The starting design is a nanobody that sits against a largely helical surface of its target, a phage gp6-like head-tail connector protein from Gammaproteobacteria. All structures and outcomes described here are computed, and none comes from a measurement.

Target sequence: MSDYITLDLAKSHLRVLHARDDSYIELLIKAALKAVRNYIDRDFAEVQLKWGVPSDVLPEDLIFAALLIIGDMYQNRAAQTDAALFINIACERLMGPYVKKGVK

Starting nanobody: QLQLVESGGGLVQAGGSMRLSCAASGSVTYYISGWHRQAPGKQRELVAAIFDERTFYDDSVKGRFTISRDNTKNTVYLQMNSLKVEDTAVYYCARIVITRSGYERYWGQGTQVTVSS

Predicted structure:
Amino acid sequence: MSDYITLDLAKSHLRVLHARDDSYIELLIKAALKAVRNYIDRDFAEVQLKWGVPSDVLPEDLIFAALLIIGDMYQNRAAQTDAALFINIACERLMGPYVKKGVK
Amino acid sequence: QLQLVESGGGLVQAGGSMRLSCAASGSVTYYISGWHRQAPGKQRELVAAIFDERTFYDDSVKGRFTISRDNTKNTVYLQMNSLKVEDTAVYYCARIVITRSGYERYWGQGTQVTVSS
């Protein structure tokens, strides 16, 4: 995956000042971008073409949605048991315009 | 429903090695796999994690433990070398499964690892 979200940006969003979790946060960045891709059901190249953004960029809505997902996964890293963690309404509203509609 | 089953635990002497396995019986889509451990009287802590080609290791196990996966067997492994008495704990595998409707965390039942001096 391209580096749409830098480690520094993710750490700023998480308010993490130490380096102990850097490798974990990089892992979460990759997972969150895949979660966004899965939710919208489009390859990022299609998003870039259809919304007219450069090939190394995503719309800021999708970046922020990924950051919210990173935050949720990071905060819940030690949770023993959870019901399903839902994509919150904010994530849905950010990603909604980019979702591939089911049609012919 | 995803179910995770750990195996491979037991008693081992300090300095020894052990390999834990975590087999999943269910859908295998995008997920983060991890191993956690819980020593008596302590909180459960993340020991190692893997997603795609990226890994994470807690400082206490770096250089001694290796996480790996076999996607054809839907299994994640934790190779533990140079074991210390301090590694004694119940080890749990976990997965965060990423779906279109959200993400869910699943836990195995745990396997006891006891390192004797």

Residues are numbered sequentially along each chain, without an antibody numbering scheme. The binder's CDR1 and CDR2 lie along the target helix running from Tyr24 to Asn38, while CDR3 reaches across to the target's Asp72, Met73 and the loop beyond. Each mutant is compared with its parent, the best design so far, and only an improvement is carried forward.

What does p.Ser101Arg in CDR3 do? The mutant is expected to be a stronger binder and becomes the parent. Serine grazes the target's Phe86 and Ile87, and arginine only brushes Ile87, so local contacts do not explain the gain. Elsewhere, binder Arg105 settles against target Asn76, and binder Arg54 loses its packing against target Glu26.

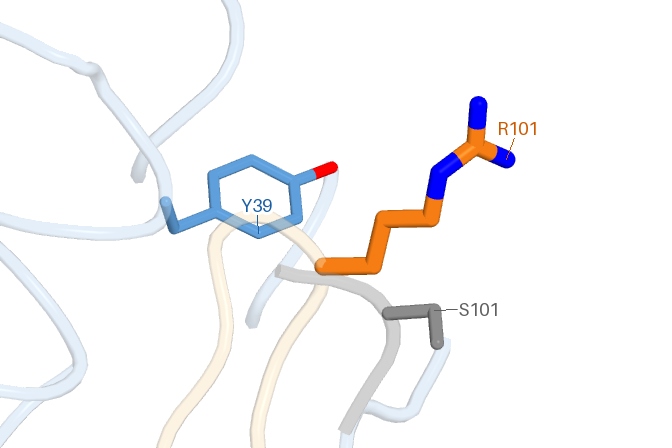
The p.Ser101Arg site beside target Tyr39, with the old side chain gray, the new one orange and target residues blue. The close-ups each come from a single predicted structure, whose polar contacts are dashed; only those that persist from model to model count as bonds in the text.

How does p.Tyr103Phe, also in CDR3, fare? It is predicted to bind more weakly. The parent's tyrosine rests against the target's Ile69, Asp72 and Met73 and hydrogen-bonds to Asp72. The mutant cannot be placed reliably, but phenylalanine lacks only the hydroxyl, which suggests that this bond matters.

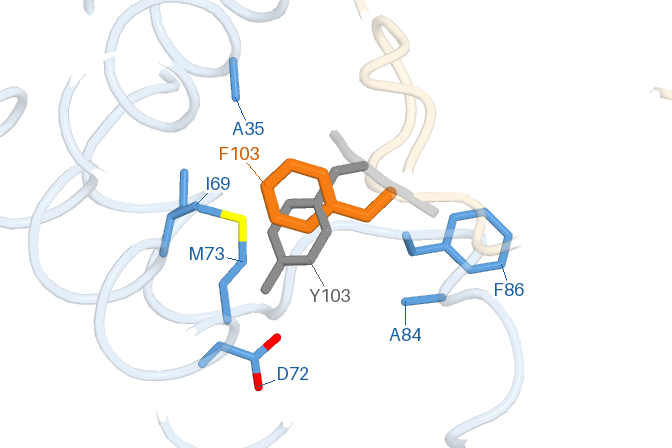
Substitution p.Tyr103Phe among target Ile69, Asp72 and Met73.

What follows from p.Asp52Ala in CDR2? This mutant underperforms in silico. In the parent, Asp52 lies against target Lys30 and forms a salt bridge with it. Alanine has no charge to offer the lysine, a likely cause, although the mutant's own contacts are uncertain.

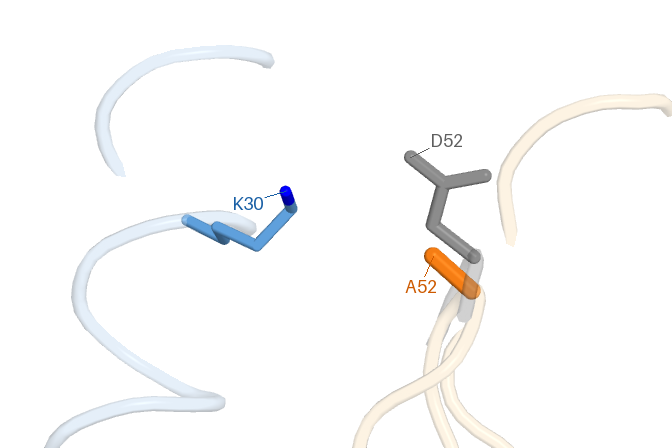
Substitution p.Asp52Ala beside target Lys30.

Does p.Ile50Trp in CDR2 make a difference? It is predicted to be tolerated, with no real change, and the parent stays. Both side chains only skim target Leu27, so the larger ring apparently finds little extra surface to cover. Binder Arg54 regains its packing against target Glu26, without evident benefit.

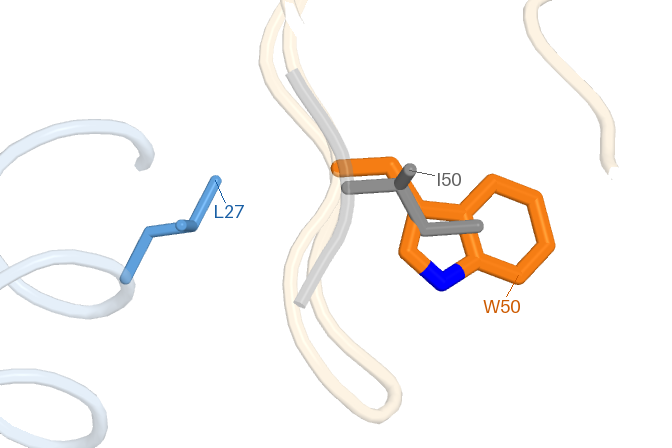
Substitution p.Ile50Trp near target Leu27.

What happens with p.Tyr103His in CDR3? The result is a far poorer predicted binder, with no dependable pose. Histidine can form hydrogen bonds, but it is shorter and more polar than tyrosine. It may fall short of target Asp72 while also covering the hydrophobic Ile69 and Met73 less well.

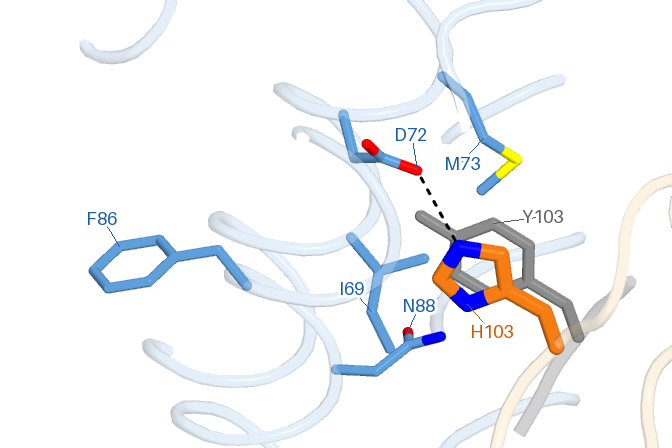
Substitution p.Tyr103His with target Ile69, Asp72 and Met73.

How does CDR3 take p.Arg105Phe? Predicted binding is about the same, so the parent is kept. Arginine hydrogen-bonds to the target backbone at Met73 and Asn76. Phenylalanine instead leans on target Asn76 and Leu85, with a main-chain hydrogen bond to Ala83, while binder Trp107 picks up target Thr81. The new contacts seem to offset those lost.

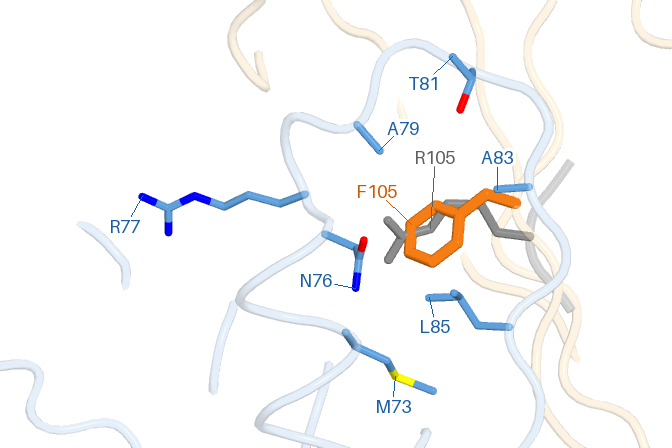
Substitution p.Arg105Phe near target Met73, Asn76, Ala83 and Leu85.

And p.Arg105Asp, at the same position? It is predicted to be severely damaging. No trustworthy pose emerges, but aspartate cannot donate the hydrogen bonds that arginine makes to the target backbone. Since neutral phenylalanine is tolerated, the trouble is probably the negative charge or the short side chain, more than the missing positive charge.

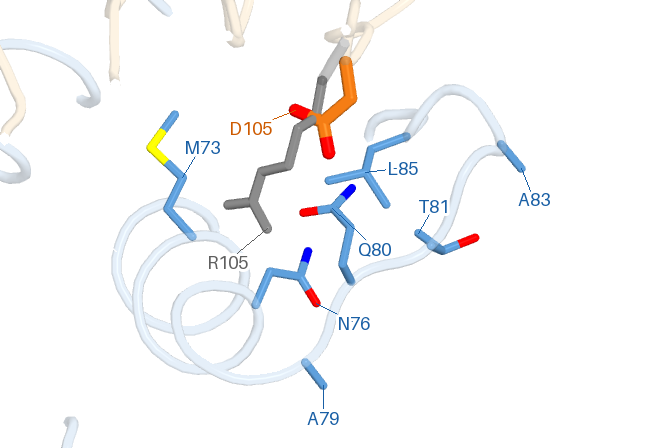
Substitution p.Arg105Asp near target Met73, Asn76 and Gln80.

What comes of combining p.Phe51Val and p.Arg54Ser in CDR2 with p.Gly102Phe in CDR3? The mutant is expected to be a weaker binder. In the parent, Phe51 covers the target's Leu27, Lys30, Ala31 and Lys34, Arg54 pairs with target Glu26 while lying close to the like-charged Lys30, and Gly102 grazes target Ile87. The new contacts are unclear, and no single substitution can be blamed.

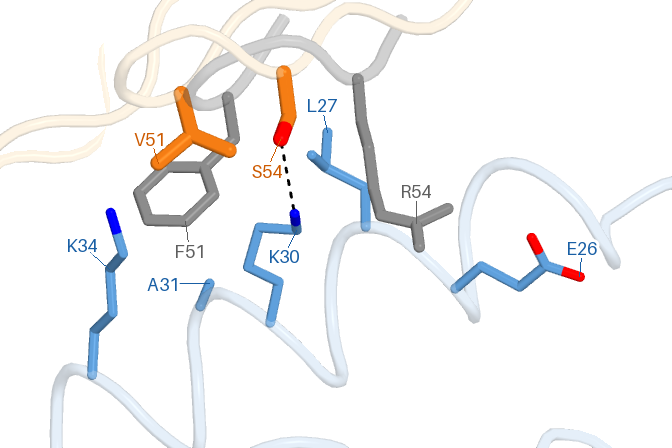
Substitutions p.Phe51Val and p.Arg54Ser along target Glu26, Leu27, Lys30 and Lys34.

Where does p.Phe56Val in CDR2 leave the design? It is a poorer predicted binder. The parent's ring lies against the target's Ser23 and Tyr24. Short, branched valine probably cannot span that surface, though the modelled complex is too uncertain to show it.

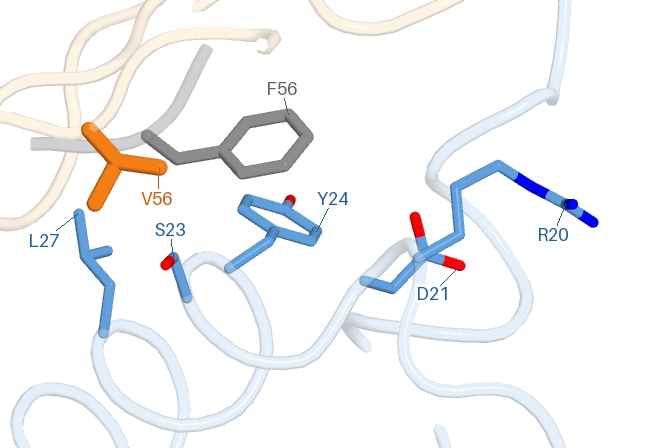
Substitution p.Phe56Val beside target Ser23 and Tyr24.

How do p.Phe56Ile in CDR2 and p.Arg105Phe and p.Tyr106Ile in CDR3 behave together? The combination underperforms in silico and has no reliable placement. It removes the ring facing target Ser23 and Tyr24, the arginine that bonds to the target backbone, and a tyrosine without steady target contact. Because p.Arg105Phe alone is tolerated, suspicion falls on the other substitutions or on their interplay.

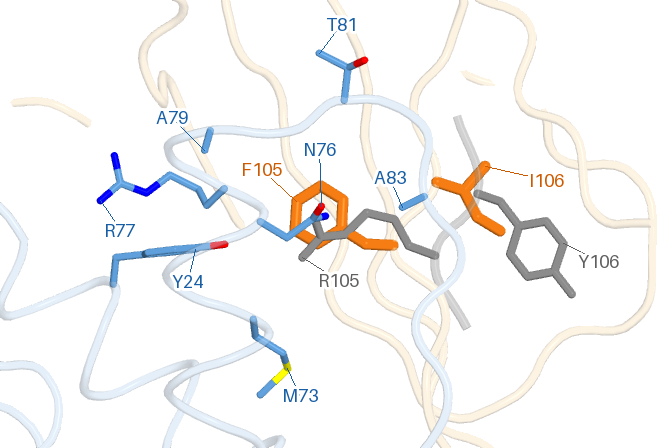
Substitutions p.Arg105Phe and p.Tyr106Ile with target Met73, Asn76 and Ala83.

What is the effect of p.Arg105Glu in CDR3? The mutant is expected to be a much weaker binder, and its pose is unsettled. Glutamate reaches farther than aspartate but is equally unable to replace arginine's hydrogen bonds to the backbone of target Met73 and Asn76. With both acids faring badly, charge looks a likelier cause than length, perhaps through repulsion from the target's backbone oxygens and nearby Asp72.

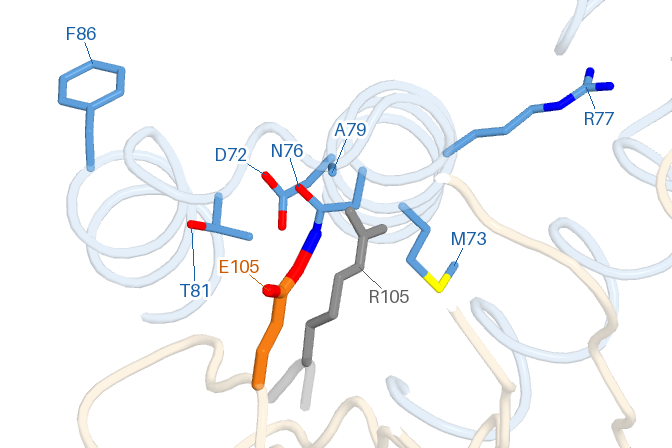
Substitution p.Arg105Glu near target Asp72, Met73 and Asn76.

What about p.Tyr106Met in CDR3? The mutant is predicted to bind more weakly. Binder Tyr106 has no lasting contact with the target and methionine's position is unresolved, so contacts offer no explanation. The ring might help support the shape of CDR3.

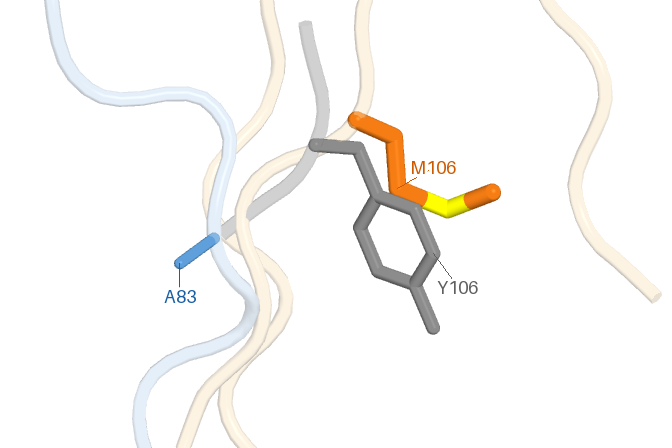
Substitution p.Tyr106Met near target Ala83.

How does the design respond to p.Phe56His in CDR2? The substitution is predicted to be advantageous and is carried forward. Like phenylalanine, histidine lies against the target's Ser23 and Tyr24, and it adds hydrogen bonds to Ser23 and the backbone of Tyr24. Set beside the result for valine, this suggests that the site suits a flat ring, especially one with polar atoms on its edge.

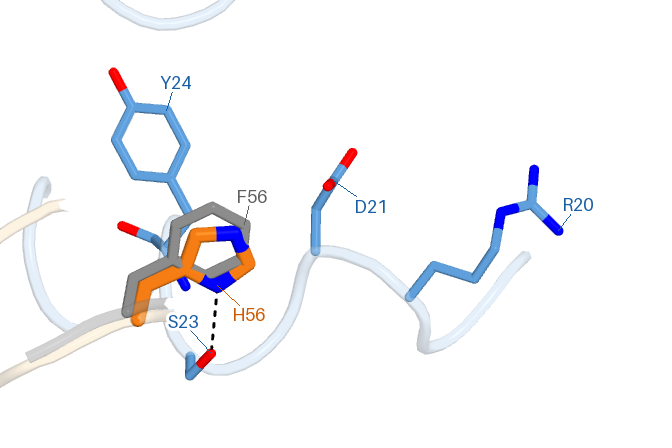
Substitution p.Phe56His beside target Ser23 and Tyr24.

What does p.Ala49Phe do in CDR2? It underperforms badly in silico. The parent's alanine already touches target Tyr24 with just a methyl group, so there may be no room for a phenyl ring. Crowding remains an inference, since the mutant cannot be positioned with confidence.

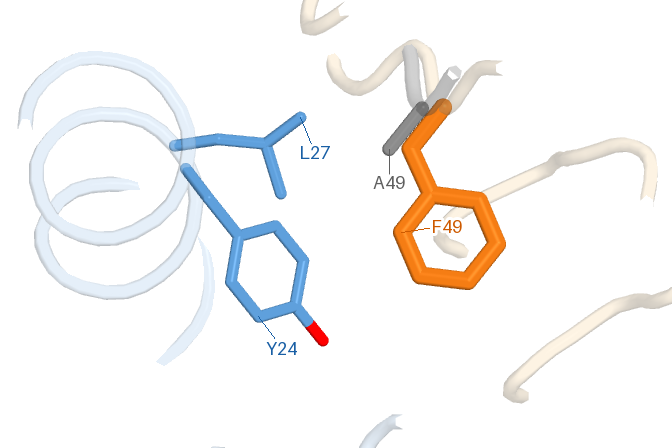
Substitution p.Ala49Phe near target Tyr24 and Leu27.

How does p.Ile32Phe in CDR1 turn out? This mutant is predicted to bind far more weakly. Isoleucine nestles against a hydrophobic patch made of the target's Leu27, Ala31 and Met73. The new contacts are uncertain, but phenylalanine is also hydrophobic, so its greater bulk and rigid shape are the probable difficulty.

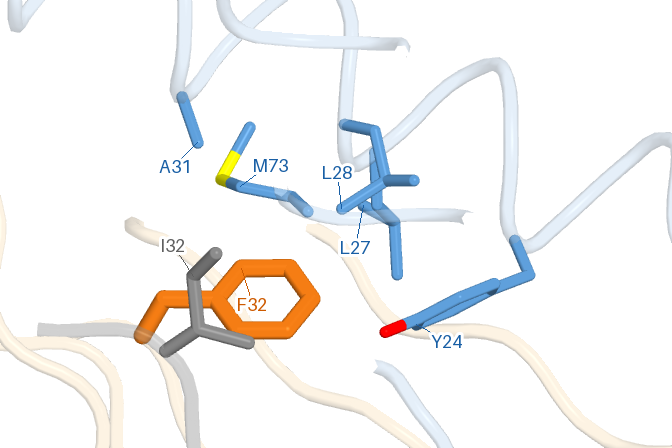
Substitution p.Ile32Phe among target Leu27, Ala31 and Met73.

What results from p.Phe51Leu in CDR2? The mutant is a better predicted binder and takes over as the parent. Leucine keeps the contacts with target Leu27 and Lys30 and gives up those with Ala31 and Lys34. Binder Ile32 and Asp52 also lose some packing, and binder Arg100 comes near the like-charged target Lys104. In return, binder Arg101 and Arg105 gain main-chain hydrogen bonds to target Ile87 and Ala83, respectively. The smaller side chain may let the nanobody settle in a way that suits CDR3, since its own contacts do not account for the improvement.

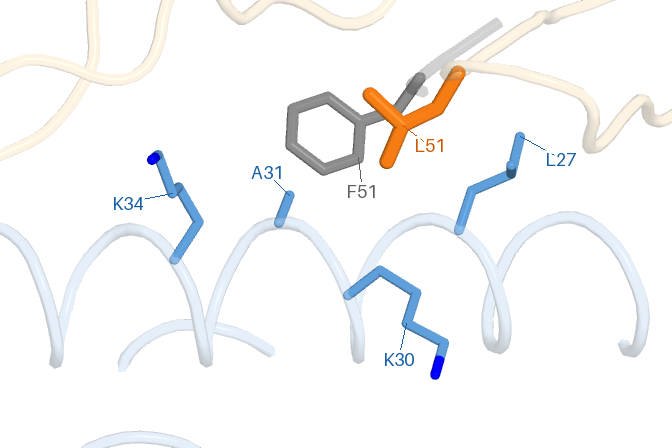
Substitution p.Phe51Leu along target Leu27, Lys30, Ala31 and Lys34.

What happens when p.Arg54Asp and p.Tyr57Asn in CDR2 are joined by p.Gly102Trp in CDR3? The combination outperforms the parent in silico and replaces it. Arg54 lay against target Leu27 with its positive charge near target Lys30, whereas aspartate forms a salt bridge with that lysine. Tyr57 only brushed target Ser23, and asparagine makes no persistent contact. Where glycine merely skimmed target Leu85 and Ile87, tryptophan lies against the target's Tyr39, Ile69, Asn88, Cys91 and Met95 and hydrogen-bonds to Asn88.

The pose shifts as well. Binder Ile32 gains target Leu27 and Leu28, and binder Ile96 meets target Met73. Meanwhile, binder Arg44 leaves target Gln80, binder His56 loses its bond to the backbone of target Tyr24, and binder Arg100 loses its salt bridge with target Asp41. The charge reversal and the new hydrophobic packing are both plausible contributors, but neither is tested alone.

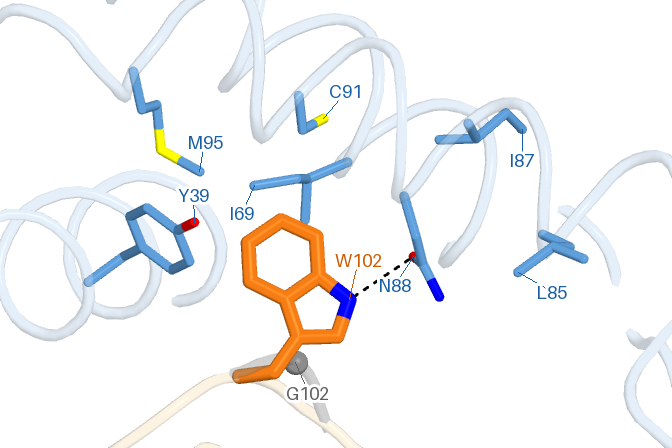
Substitution p.Gly102Trp among target Tyr39, Ile69, Asn88, Cys91 and Met95.

This last mutant is the best design overall. It carries p.Phe51Leu, p.Arg54Asp, p.Phe56His, p.Tyr57Asn, p.Ser101Arg and p.Gly102Trp, has a confidently modelled interface, and is expected to be a far stronger binder than the starting nanobody.

Final nanobody: QLQLVESGGGLVQAGGSMRLSCAASGSVTYYISGWHRQAPGKQRELVAAILDEDTHNDDSVKGRFTISRDNTKNTVYLQMNSLKVEDTAVYYCARIVITRRWYERYWGQGTQVTVSS

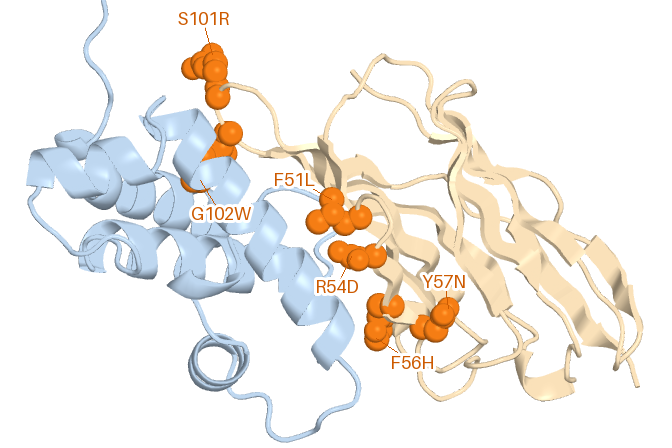
The whole final complex, with the target pale blue, the binder pale orange and the side chains that differ from the start as orange spheres.

Along the target helix bearing Tyr24, Leu27 and Ala31, the predictions favor hydrophobic binder side chains of modest size: alanine at 49, isoleucine at 32 and leucine at 51, each preferred to phenylalanine. They also favor negative charge near target Lys30, from aspartate at 52 and, on the evidence of a combined mutant only, at 54. At binder position 56, the preference is for a ring that can hydrogen-bond to target Ser23, as histidine does.

In CDR3, the predictions favor tyrosine at 103, which both covers target Ile69 and Met73 and bonds to Asp72. Position 105 accepts arginine or phenylalanine, and arginine is preferred to serine at 101 for reasons that remain unclear. Tryptophan at 102 reaches the largely hydrophobic patch around target Tyr39 and Met95, though its separate worth is unknown. The changes predicted to cost most, and so the first to avoid, are an acid at 105, histidine at 103 and a bulky ring at 32 or 49. Binder Tyr106 is also best kept, even though it makes no steady contact with the target.